# Mutating an antibody Fv against an archaeal lipoate-protein ligase

The starting design was an antibody Fv modelled against an archaeal lipoate-protein ligase, possibly just one domain of it. All structures and effects described here were predicted computationally at the interface, not measured.

Target: MKKEVTTKKAGGKLLRVKVDYTGDTINNVVLGGDFFMHPEEKIEELENSLKNTKVADVKKRVYEVVDGVVLYGVDADTIVESVLEAAK

Starting Fv: VH: QVQLVQSGGEVKKPGASVKVSCKASGYTSTQLSVSWVRQAPGQGLEWMGWISPRFDESKYAQKVQGRVSMTIDTHTSTANMELRSLRSDDTAVYYCAKTIIYQTDEGDYVYMSVWGQGTTVTVSS VL: DVVMTQSPLSLPVTLGQPASISCRSSQSYNGDIAKSLLSWFQQRPGQSPRRLIYKASFRSSGVPDRFSGSGSGTDFTLKISRVEAEDVGVYYCMQSTQSPPTFGGGTKVEIK

Backbone model:
């Protein structure tokens, strides 16, 4: 299954999430939008951490990656919610 | 700790082709995206294009469109750039750079971070 | 294509003194700092470029804090608070919000 979710919270930036999943397993995630992560390569690390991941583990994985990361226009909960929504 | 190591310099005649390789060391298990940038002798930097397996996509600068091909071998983490129909004004140092792309509704936001050591290509008659 | 204009083209500096390099974009980014993907690169003699600053003001890992970037809209500045001998080289700005990414013409920093 491949699904895409686009989210923009009030006062935030666009977050686009593309998920390829099978049942409750996320095979791959691609993130996009005009939000910002510092350092910028953390977007790649986040996508990698979610490969072959159970839906139940998404929140844990996202919080582990973004610990110490500066986020502009998006927060960790919005990333988690959007990934889970795309994997429905 | 990511390092980009490029192939050695080459001397070519006009009309020939050149293939420059760029291998990522210390970089495992992620989808490498790479930009290619060249610098003619005594000149500034000119972007040539990027390739991204994350998006299954490549984009080329208009000046080299039709003459350039970019590929990435994910098994070896090696990017390759081939430039065909060489002209004397293609004489330059060719750099690869590790690239992160954020695709937005208004376009692609491109970050270039770690650069290779450069590959000198000389095109002379 | 977005034109990036750097000034000065050549900047002789005295060790221990501040230095400032300007970069002007032909395109404004609506005053939105999040869209100001302006990077600064240092190219030491005989070396490849090294990124110092990205997104106008964020310092790359391992870059000394004497380097700082600022600006928005069309006008951007790289500052070196106290020039050191190792800072000799050519500095390039680059915009990468609009395709294609484009570079400024460079500013050569030399020690007097």
């Amino acid at each position: 299954m491949k699904k895409e979710v686009t989210t923009k919270k009030a006062g935030g930036k666009l977050l686009r999430v593309k998920v390829d999943y099978t049942g409750d397993t996320i095979n791959n995630v691609v993130l996009g939008g005009d939000f910002f992560m510092h350092p910028e390569e953390k977007i790649e690390e986040l996508e990698n951490s979610l490969k072959n991941t159970k839906v139940a583990d998404v929140k844990k994985r996202v919080y582990e990656v973004v610990d110490g990361v500066v986020l502009y226009g998006v927060d960790a909960d919005t990333i988690v919610e959007s990934v889970l929504e795309a994997a429905k | 700790q990511v390092q980009l190591v490029q192939s050695g310099g080459e001397v070519k005649k006009p009309g020939a082709s050149v293939k420059v390789s760029c291998k990522a060391s210390g970089y495992t298990s992620t989808q490498l995206s790479v930009s290619w940038v060249r610098q003619a002798p005594g000149q500034g930097l000119e972007w040539m294009g990027w390739i991204s397996p994350r998006f299954d996509e490549s984009k080329y600068a208009q000046k080299v469109q039709g003459r350039v091909s970019m590929t990435i071998d994910t098994h070896t983490s090696t990017a390759n750039m081939e430039l065909r129909s060489l002209r004397s004004d293609d004489t330059a140092v060719y750099y690869c750079a590790k690239t992160i792309i954020y695709q937005t509704d208004e376009g692609d936001y491109v970050y270039m971070s770690v650069w290779g050591q450069g590959t000198t290509v000389t095109v002379s008659s | 294509d977005v034109v990036m204009t750097q000034s000065p083209l050549s900047l002789p500096v005295t060790l221990g003194q501040p230095a400032s390099i300007s970069c002007r974009s032909s395109q404004s980014y609506n005053g939105d700092i999040a869209k100001s993907l302006l990077s600064w690169f240092q190219q030491r003699p005989g070396q490849s470029p090294r990124r110092l600053i990205y997104k106008a003001s964020f310092r790359s890992s391992g870059v000394p804090d004497r380097f700082s970037g600022s600006g928005s809209g069309t006008d951007f500045t790289l500052k070196i608070s106290r020039v050191e001998a190792e800072d000799v080289g050519v500095y390039y700005c680059m915009q990468s919000t609009q395709s294609p990414p484009t570079f400024g013409g460079g500013t050569k920093v030399e020690i007097k």

Numbering is sequential along each chain. Heavy CDR-H3 lay across the target's Gly33 to Phe36 segment and the helix beginning at Glu40, with heavy Tyr102 against target Phe35 and Ile43. Heavy Lys98, heavy Arg54 and light Arg51 formed salt bridges with target Glu44, Glu47 and Glu40, respectively. Light Tyr54 and Phe58 covered target Phe36 and His38.

Each round was compared with the template, meaning the best design up to that point.

## Round 1: heavy I100L and Y102W

In CDR-H3, heavy Ile100 packed against target Glu40, Glu41 and Glu44, while heavy Tyr102 touched Phe35 and Ile43 and hydrogen-bonded to the Glu40 backbone. Together, I100L and Y102W were predicted to be deleterious.

The leucine touched only target Ile43. The tryptophan spread over target Leu31 to Gly33, bonding to the Gly33 backbone instead. The extra coverage apparently did not repay the lost helix contacts.

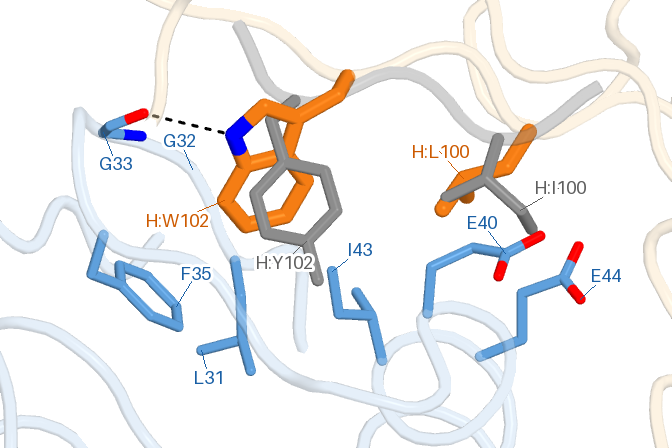
Heavy I100L and Y102W, with old side chains gray, new ones orange, and target residues including Phe35, Glu40 and Ile43 blue. In every panel, a dashed line is a polar contact in that particular model; the discussion ignores those that don't recur across predictions.

## Round 2: heavy Q31K and I100V

Heavy Gln31 in CDR-H1 only grazed target Glu44 and Lys51, while heavy Ile100 rested on the helix glutamates. Predicted binding improved with Q31K and I100V, and this became the template.

The lysine remained peripheral, and the valine kept target Glu40 and Glu41. Heavy Tyr102 gained a bond to the target Met37 backbone. A smaller side chain may have let the loop settle, or the added charge may have suited the acidic helix.

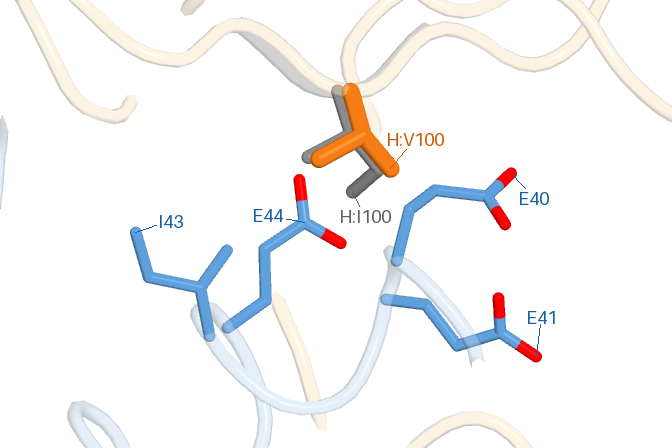
Heavy I100V beside target Glu40, Glu41, Ile43 and Glu44.

## Round 3: heavy S29H and S33Y

In CDR-H1, heavy Ser29 hydrogen-bonded to target Asn48, and heavy Ser33 brushed Glu44. S29H with S33Y gave a far poorer predicted binder.

The model could not place the variant reliably. Crowding by the larger side chains is plausible, but neither can be singled out.

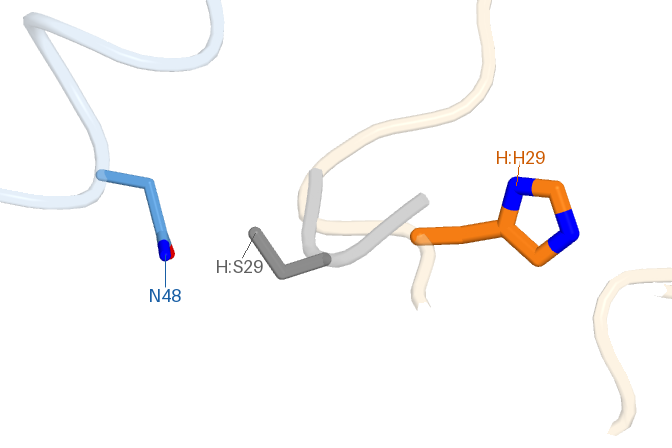
Heavy S29H near target Asn48, with the variant overlaid on the earlier pose.

## Round 4: heavy Y102D and Y111K

Heavy Tyr102 packed against target Phe35 and Ile43 and bonded to the Met37 and Glu40 backbones; heavy Tyr111 lay against Phe36 and Glu40. Y102D plus Y111K was predicted to diminish binding severely.

No dependable pose emerged. Replacing both central rings with charges probably removed essential packing.

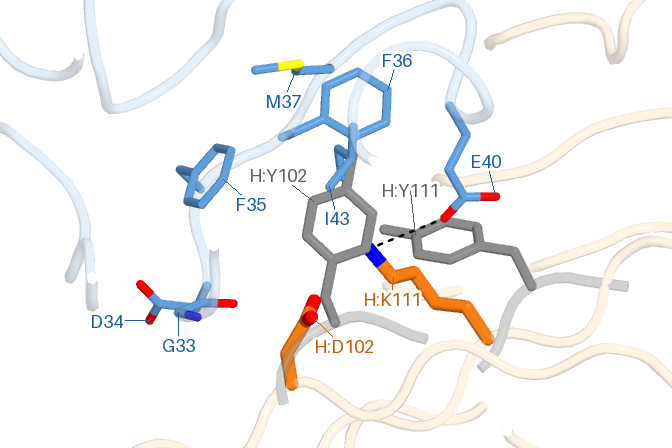
Heavy Y102D and Y111K around target Phe35, Phe36, Glu40 and Ile43.

## Round 5: heavy Y109L

Heavy Tyr109 in CDR-H3 rested on target Asp34. Y109L was predicted to be neutral, and the template stayed. Leucine made the same contact, suggesting that no ring was needed here.

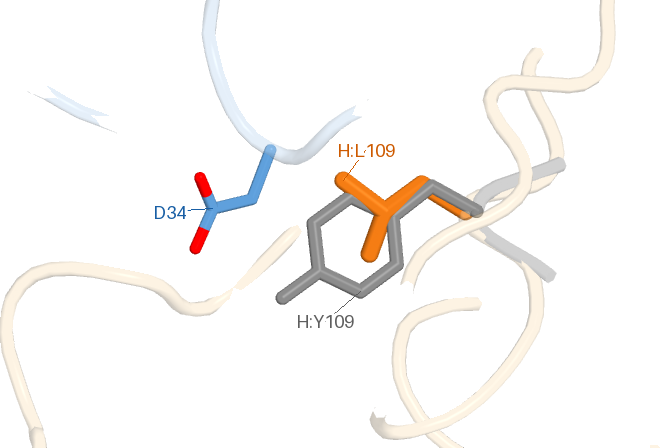
Heavy Y109L beside target Asp34.

## Round 6: heavy D105S and S113H

In CDR-H3, heavy Asp105 formed a salt bridge with target Arg16, and heavy Ser113 hardly reached Glu40. D105S with S113H was predicted to boost binding, and both were carried forward.

The serine gave up the bridge but hydrogen-bonded to target Asp34 through both backbone and side chain, while the histidine bonded to Glu41. Trading an acid near Asp34 for a donor makes chemical sense, although either mutation could account for the gain.

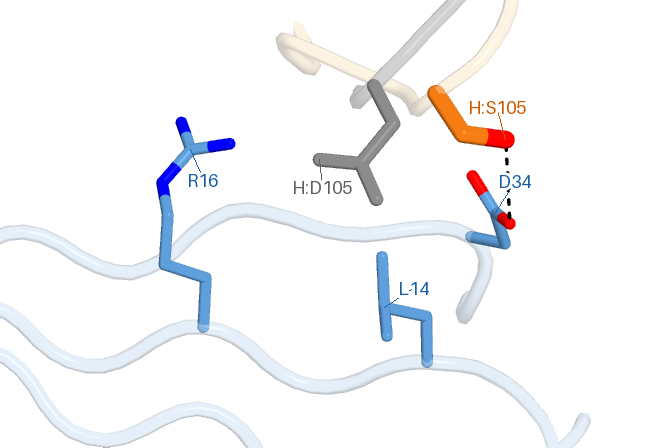
Heavy D105S with target Leu14, Arg16 and Asp34.

## Round 7: heavy Y111N

Heavy Tyr111 packed against target Phe36 and Glu40. With Y111N, predicted binding was sharply reduced.

Asparagine scarcely reached target Glu40, and heavy Tyr102 lost its backbone bonds to the target. The ring may therefore have supported neighboring contacts as well as its own.

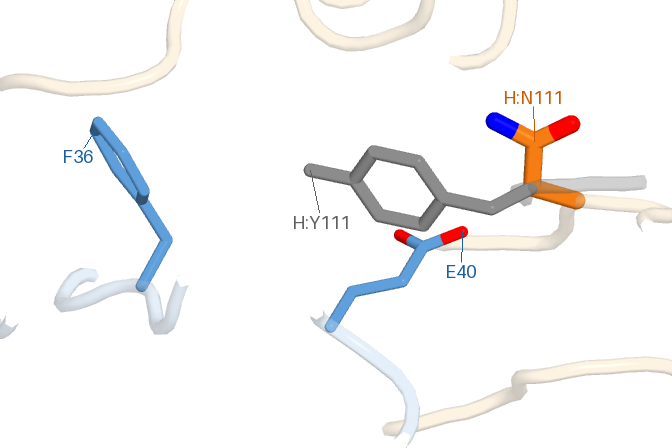
Heavy Y111N facing target Phe36 and Glu40.

## Round 8: heavy Y111Q

Y111Q put a longer amide in place of the same ring over target Phe36 and Glu40. It was predicted to be deleterious, though less so than asparagine.

Glutamine kept the target Glu40 packing, and heavy Tyr109 picked up Phe36, which probably compensated only in part.

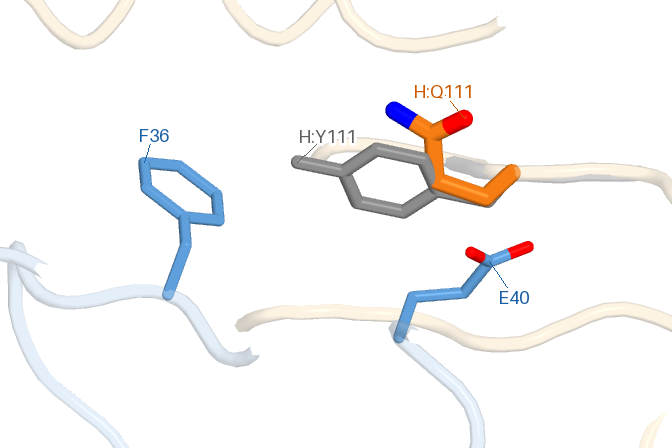
Heavy Y111Q near target Phe36 and Glu40.

## Round 9: heavy Y111R

Y111R introduced a positive charge where heavy Tyr111 met target Phe36 and Glu40. The result was a much poorer predicted binder.

Arginine formed a salt bridge with target Glu40 but missed Phe36, and packing elsewhere on Val30, Glu41 and Glu44 was lost. Charge pairing seemed a poor substitute for the ring.

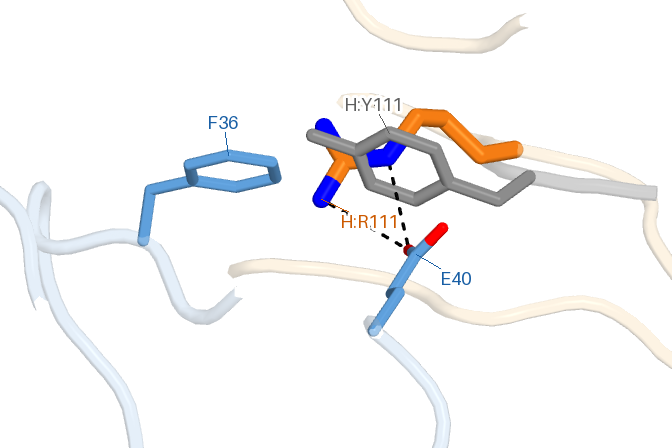
Heavy Y111R with target Phe36 and Glu40.

## Round 10: heavy S105H

Heavy Ser105 hydrogen-bonded to target Asp34. S105H left predicted binding essentially unchanged, so serine stayed. Histidine preserved the bonds and added packing on that aspartate, suggesting that bonding mattered more than size.

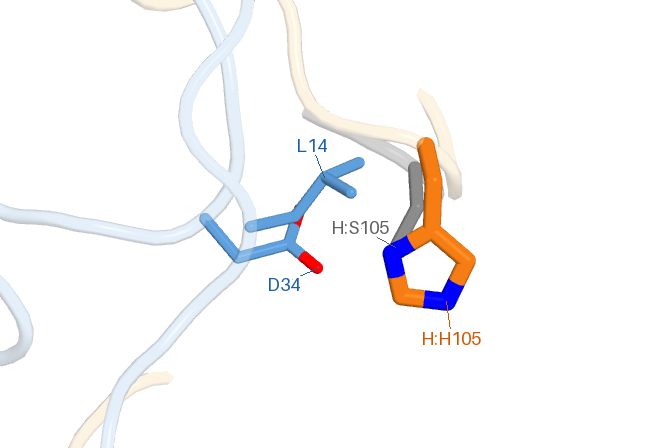
Heavy S105H beside target Leu14 and Asp34.

## Round 11: heavy Y111F

Y111F removed only the hydroxyl from the ring lying against target Phe36 and Glu40. It was predicted to be neutral, and the template kept tyrosine.

Phenylalanine retained both contacts. Alongside the other substitutions here, this pointed to the aromatic ring as the useful feature.

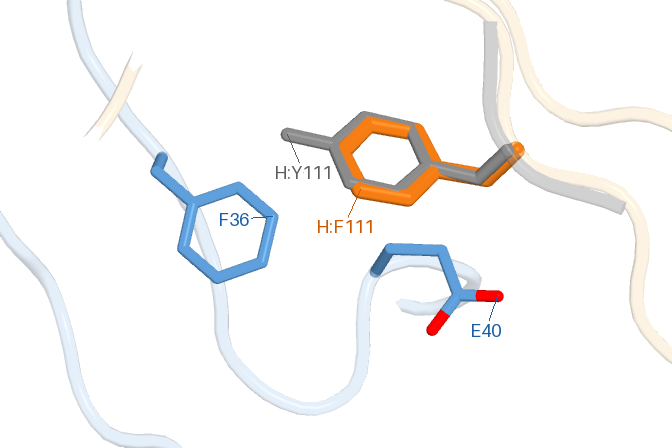
Heavy Y111F against target Phe36 and Glu40.

## Round 12: heavy Q103D and T104N

In CDR-H3, heavy Gln103 made a backbone-to-backbone bond with target Gly33, and heavy Thr104 packed against that glycine. Q103D with T104N was predicted to be strongly deleterious.

The aspartate paired with target Arg16 but lost the backbone bond, and the asparagine made no stable contact. Heavy Ser105 also released target Asp34, suggesting that the loop had shifted.

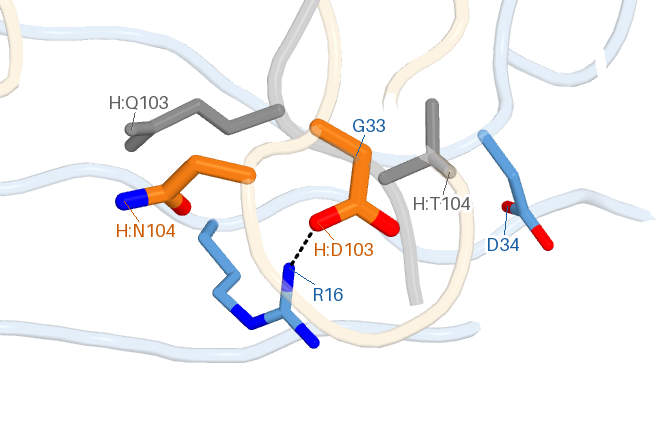
Heavy Q103D and T104N near target Arg16, Gly33 and Asp34.

## Round 13: heavy T104I

T104I alone replaced heavy Thr104, which sat on target Gly33. Predicted binding fell steeply.

Isoleucine packed against target Gly33 and Asp34, but the heavy Ser105 bonds vanished again. Threonine may hold the loop in a shape that allows them.

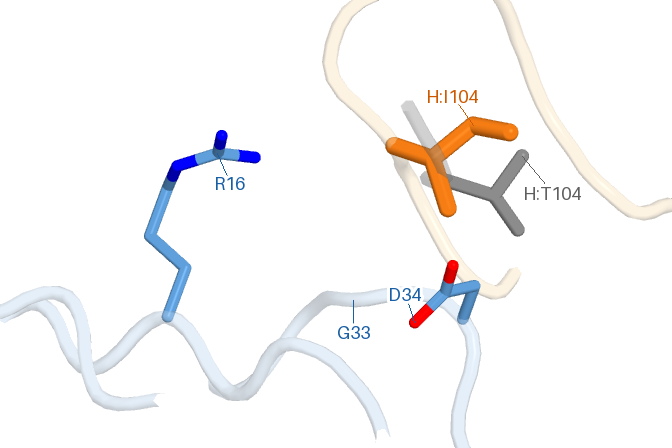
Heavy T104I with target Arg16, Gly33 and Asp34.

## Round 14: heavy Q103Y and light Y54Q

Heavy Gln103 bonded to the target Gly33 backbone. Light Tyr54, in the framework, packed against target Phe36, His38 and Glu40 and hydrogen-bonded to His38. Combining Q103Y and Y54Q reduced predicted binding.

Heavy Tyr103 kept the backbone bond and added one to target Arg16. Light Gln54 bonded to target His38 and Glu40 but lost the packing. That loss may have gone uncompensated, though neither mutation was isolated.

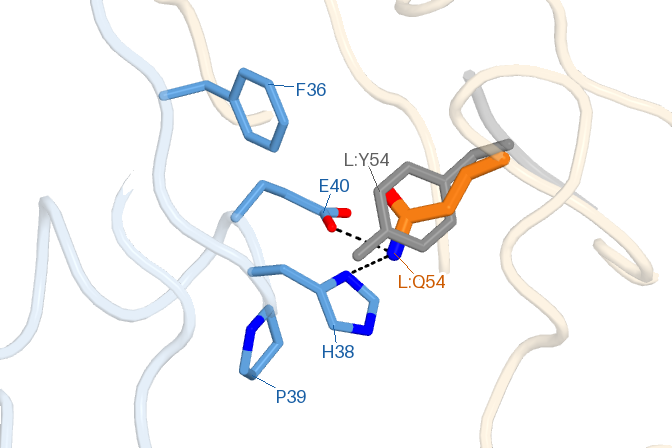
Light Y54Q near target Phe36, His38 and Glu40.

## Round 15: heavy R54N and T104N

Heavy Arg54 in CDR-H2 packed against target Glu44 and formed a salt bridge with Glu47; heavy Thr104 touched Gly33. R54N plus T104N was predicted to diminish binding greatly.

The pose was too uncertain to interpret. Losing the bridge could have hurt, but every other variant lacking heavy Thr104 had also fared badly.

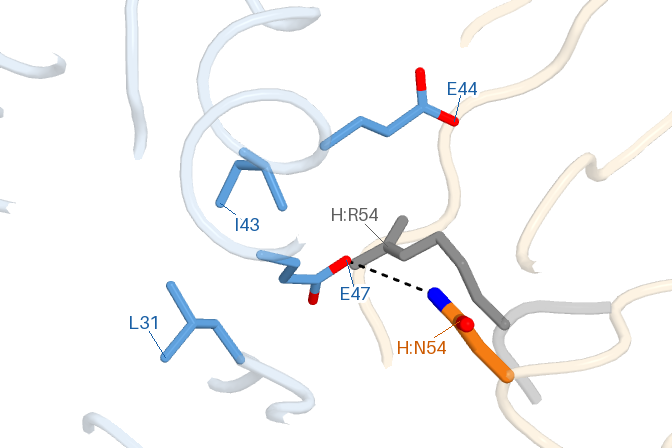
Heavy R54N near target Leu31, Glu44 and Glu47.

## Round 16: heavy S29Y and Q103D

Heavy Ser29 now only skimmed target Asn48, and heavy Gln103 held its backbone bond to Gly33. Predicted binding was about unchanged with S29Y and Q103D, and neither was kept.

The tyrosine packed against target Glu44 and Asn48, while the aspartate paired with Arg16 and preserved the Gly33 bond. This cast suspicion on T104N in round 12 and S33Y in round 3, without proving either responsible.

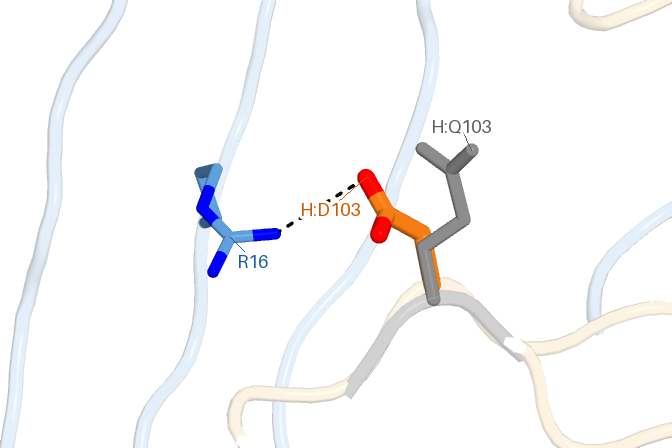
Heavy Q103D beside target Arg16.

## Round 17: light Y54S

Y54S removed the light Tyr54 ring from target Phe36, His38 and Glu40. The mutation was predicted to be neutral and was not adopted.

Serine bonded to target Glu40, while light Lys55 gained contacts with His38 and a salt bridge with Glu40. That compensation, absent in round 14, may explain the tolerance.

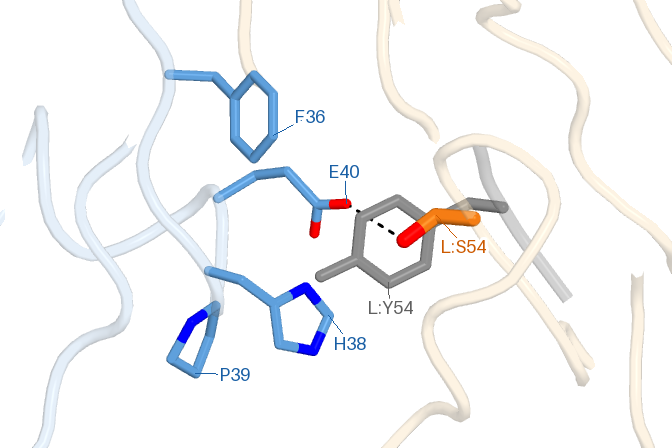
Light Y54S near target Phe36, His38 and Glu40.

## Round 18: heavy P53T

Heavy Pro53 in CDR-H2 had no lasting contact with the target. P53T was predicted to be beneficial and became the template.

Threonine made no stable contact either. However, heavy Ser29 and Lys31 now packed against target Asn48, and heavy Arg54 regained a bond to the Leu31 backbone. Removing proline's constraint may have let the neighboring loops fit better.

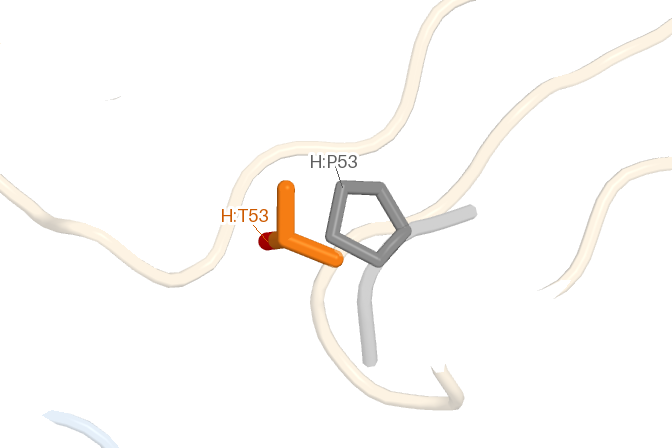
Heavy P53T, with no target residue close enough to be drawn.

## The final design

The round 18 variant was the best overall, carrying heavy Q31K, P53T, I100V, D105S and S113H. It was a far better predicted binder than the start, with a confidently modelled interface.

Final Fv: VH: QVQLVQSGGEVKKPGASVKVSCKASGYTSTKLSVSWVRQAPGQGLEWMGWISTRFDESKYAQKVQGRVSMTIDTHTSTANMELRSLRSDDTAVYYCAKTVIYQTSEGDYVYMHVWGQGTTVTVSS VL: DVVMTQSPLSLPVTLGQPASISCRSSQSYNGDIAKSLLSWFQQRPGQSPRRLIYKASFRSSGVPDRFSGSGSGTDFTLKISRVEAEDVGVYYCMQSTQSPPTFGGGTKVEIK

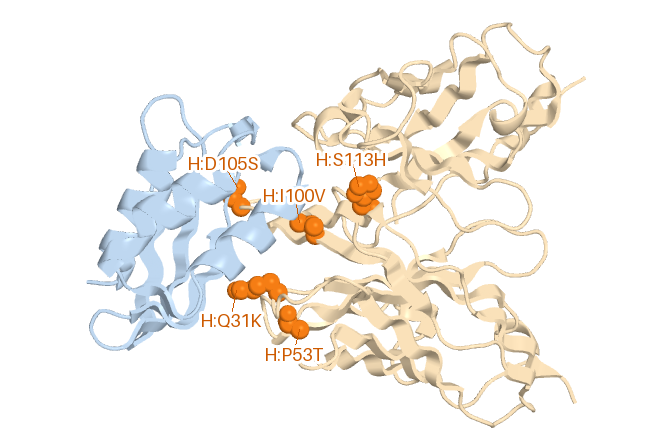
The final complex, with the target pale blue, the Fv pale orange and mutated side chains as orange spheres.

## What this target wants

The predictions favor aromatic packing around target Phe35, Phe36 and Ile43. Heavy 111 needed a ring, either tyrosine or phenylalanine. Heavy 102 did best as tyrosine, beside a compact valine at heavy 100, although both were changed only in combinations.

Along the acidic helix, the models favor bases and hydrogen-bond donors: light Arg51 at target Glu40, heavy His113 at Glu41, heavy Lys98 at Glu44, and heavy Arg54 and, in the final model, Lys31 at Glu47. At target Gly33 and Asp34, they favor heavy Thr104 followed by serine or histidine. Threonine was preferred to proline at heavy 53, while heavy 109 tolerated leucine and light 54 tolerated serine.

The predictions argue against amides or charges at heavy 111, against replacing heavy Thr104, and against enlarging heavy 29 and 33 together. New salt bridges did not rescue predicted binding when aromatic packing or the loop's hydrogen bonds were lost.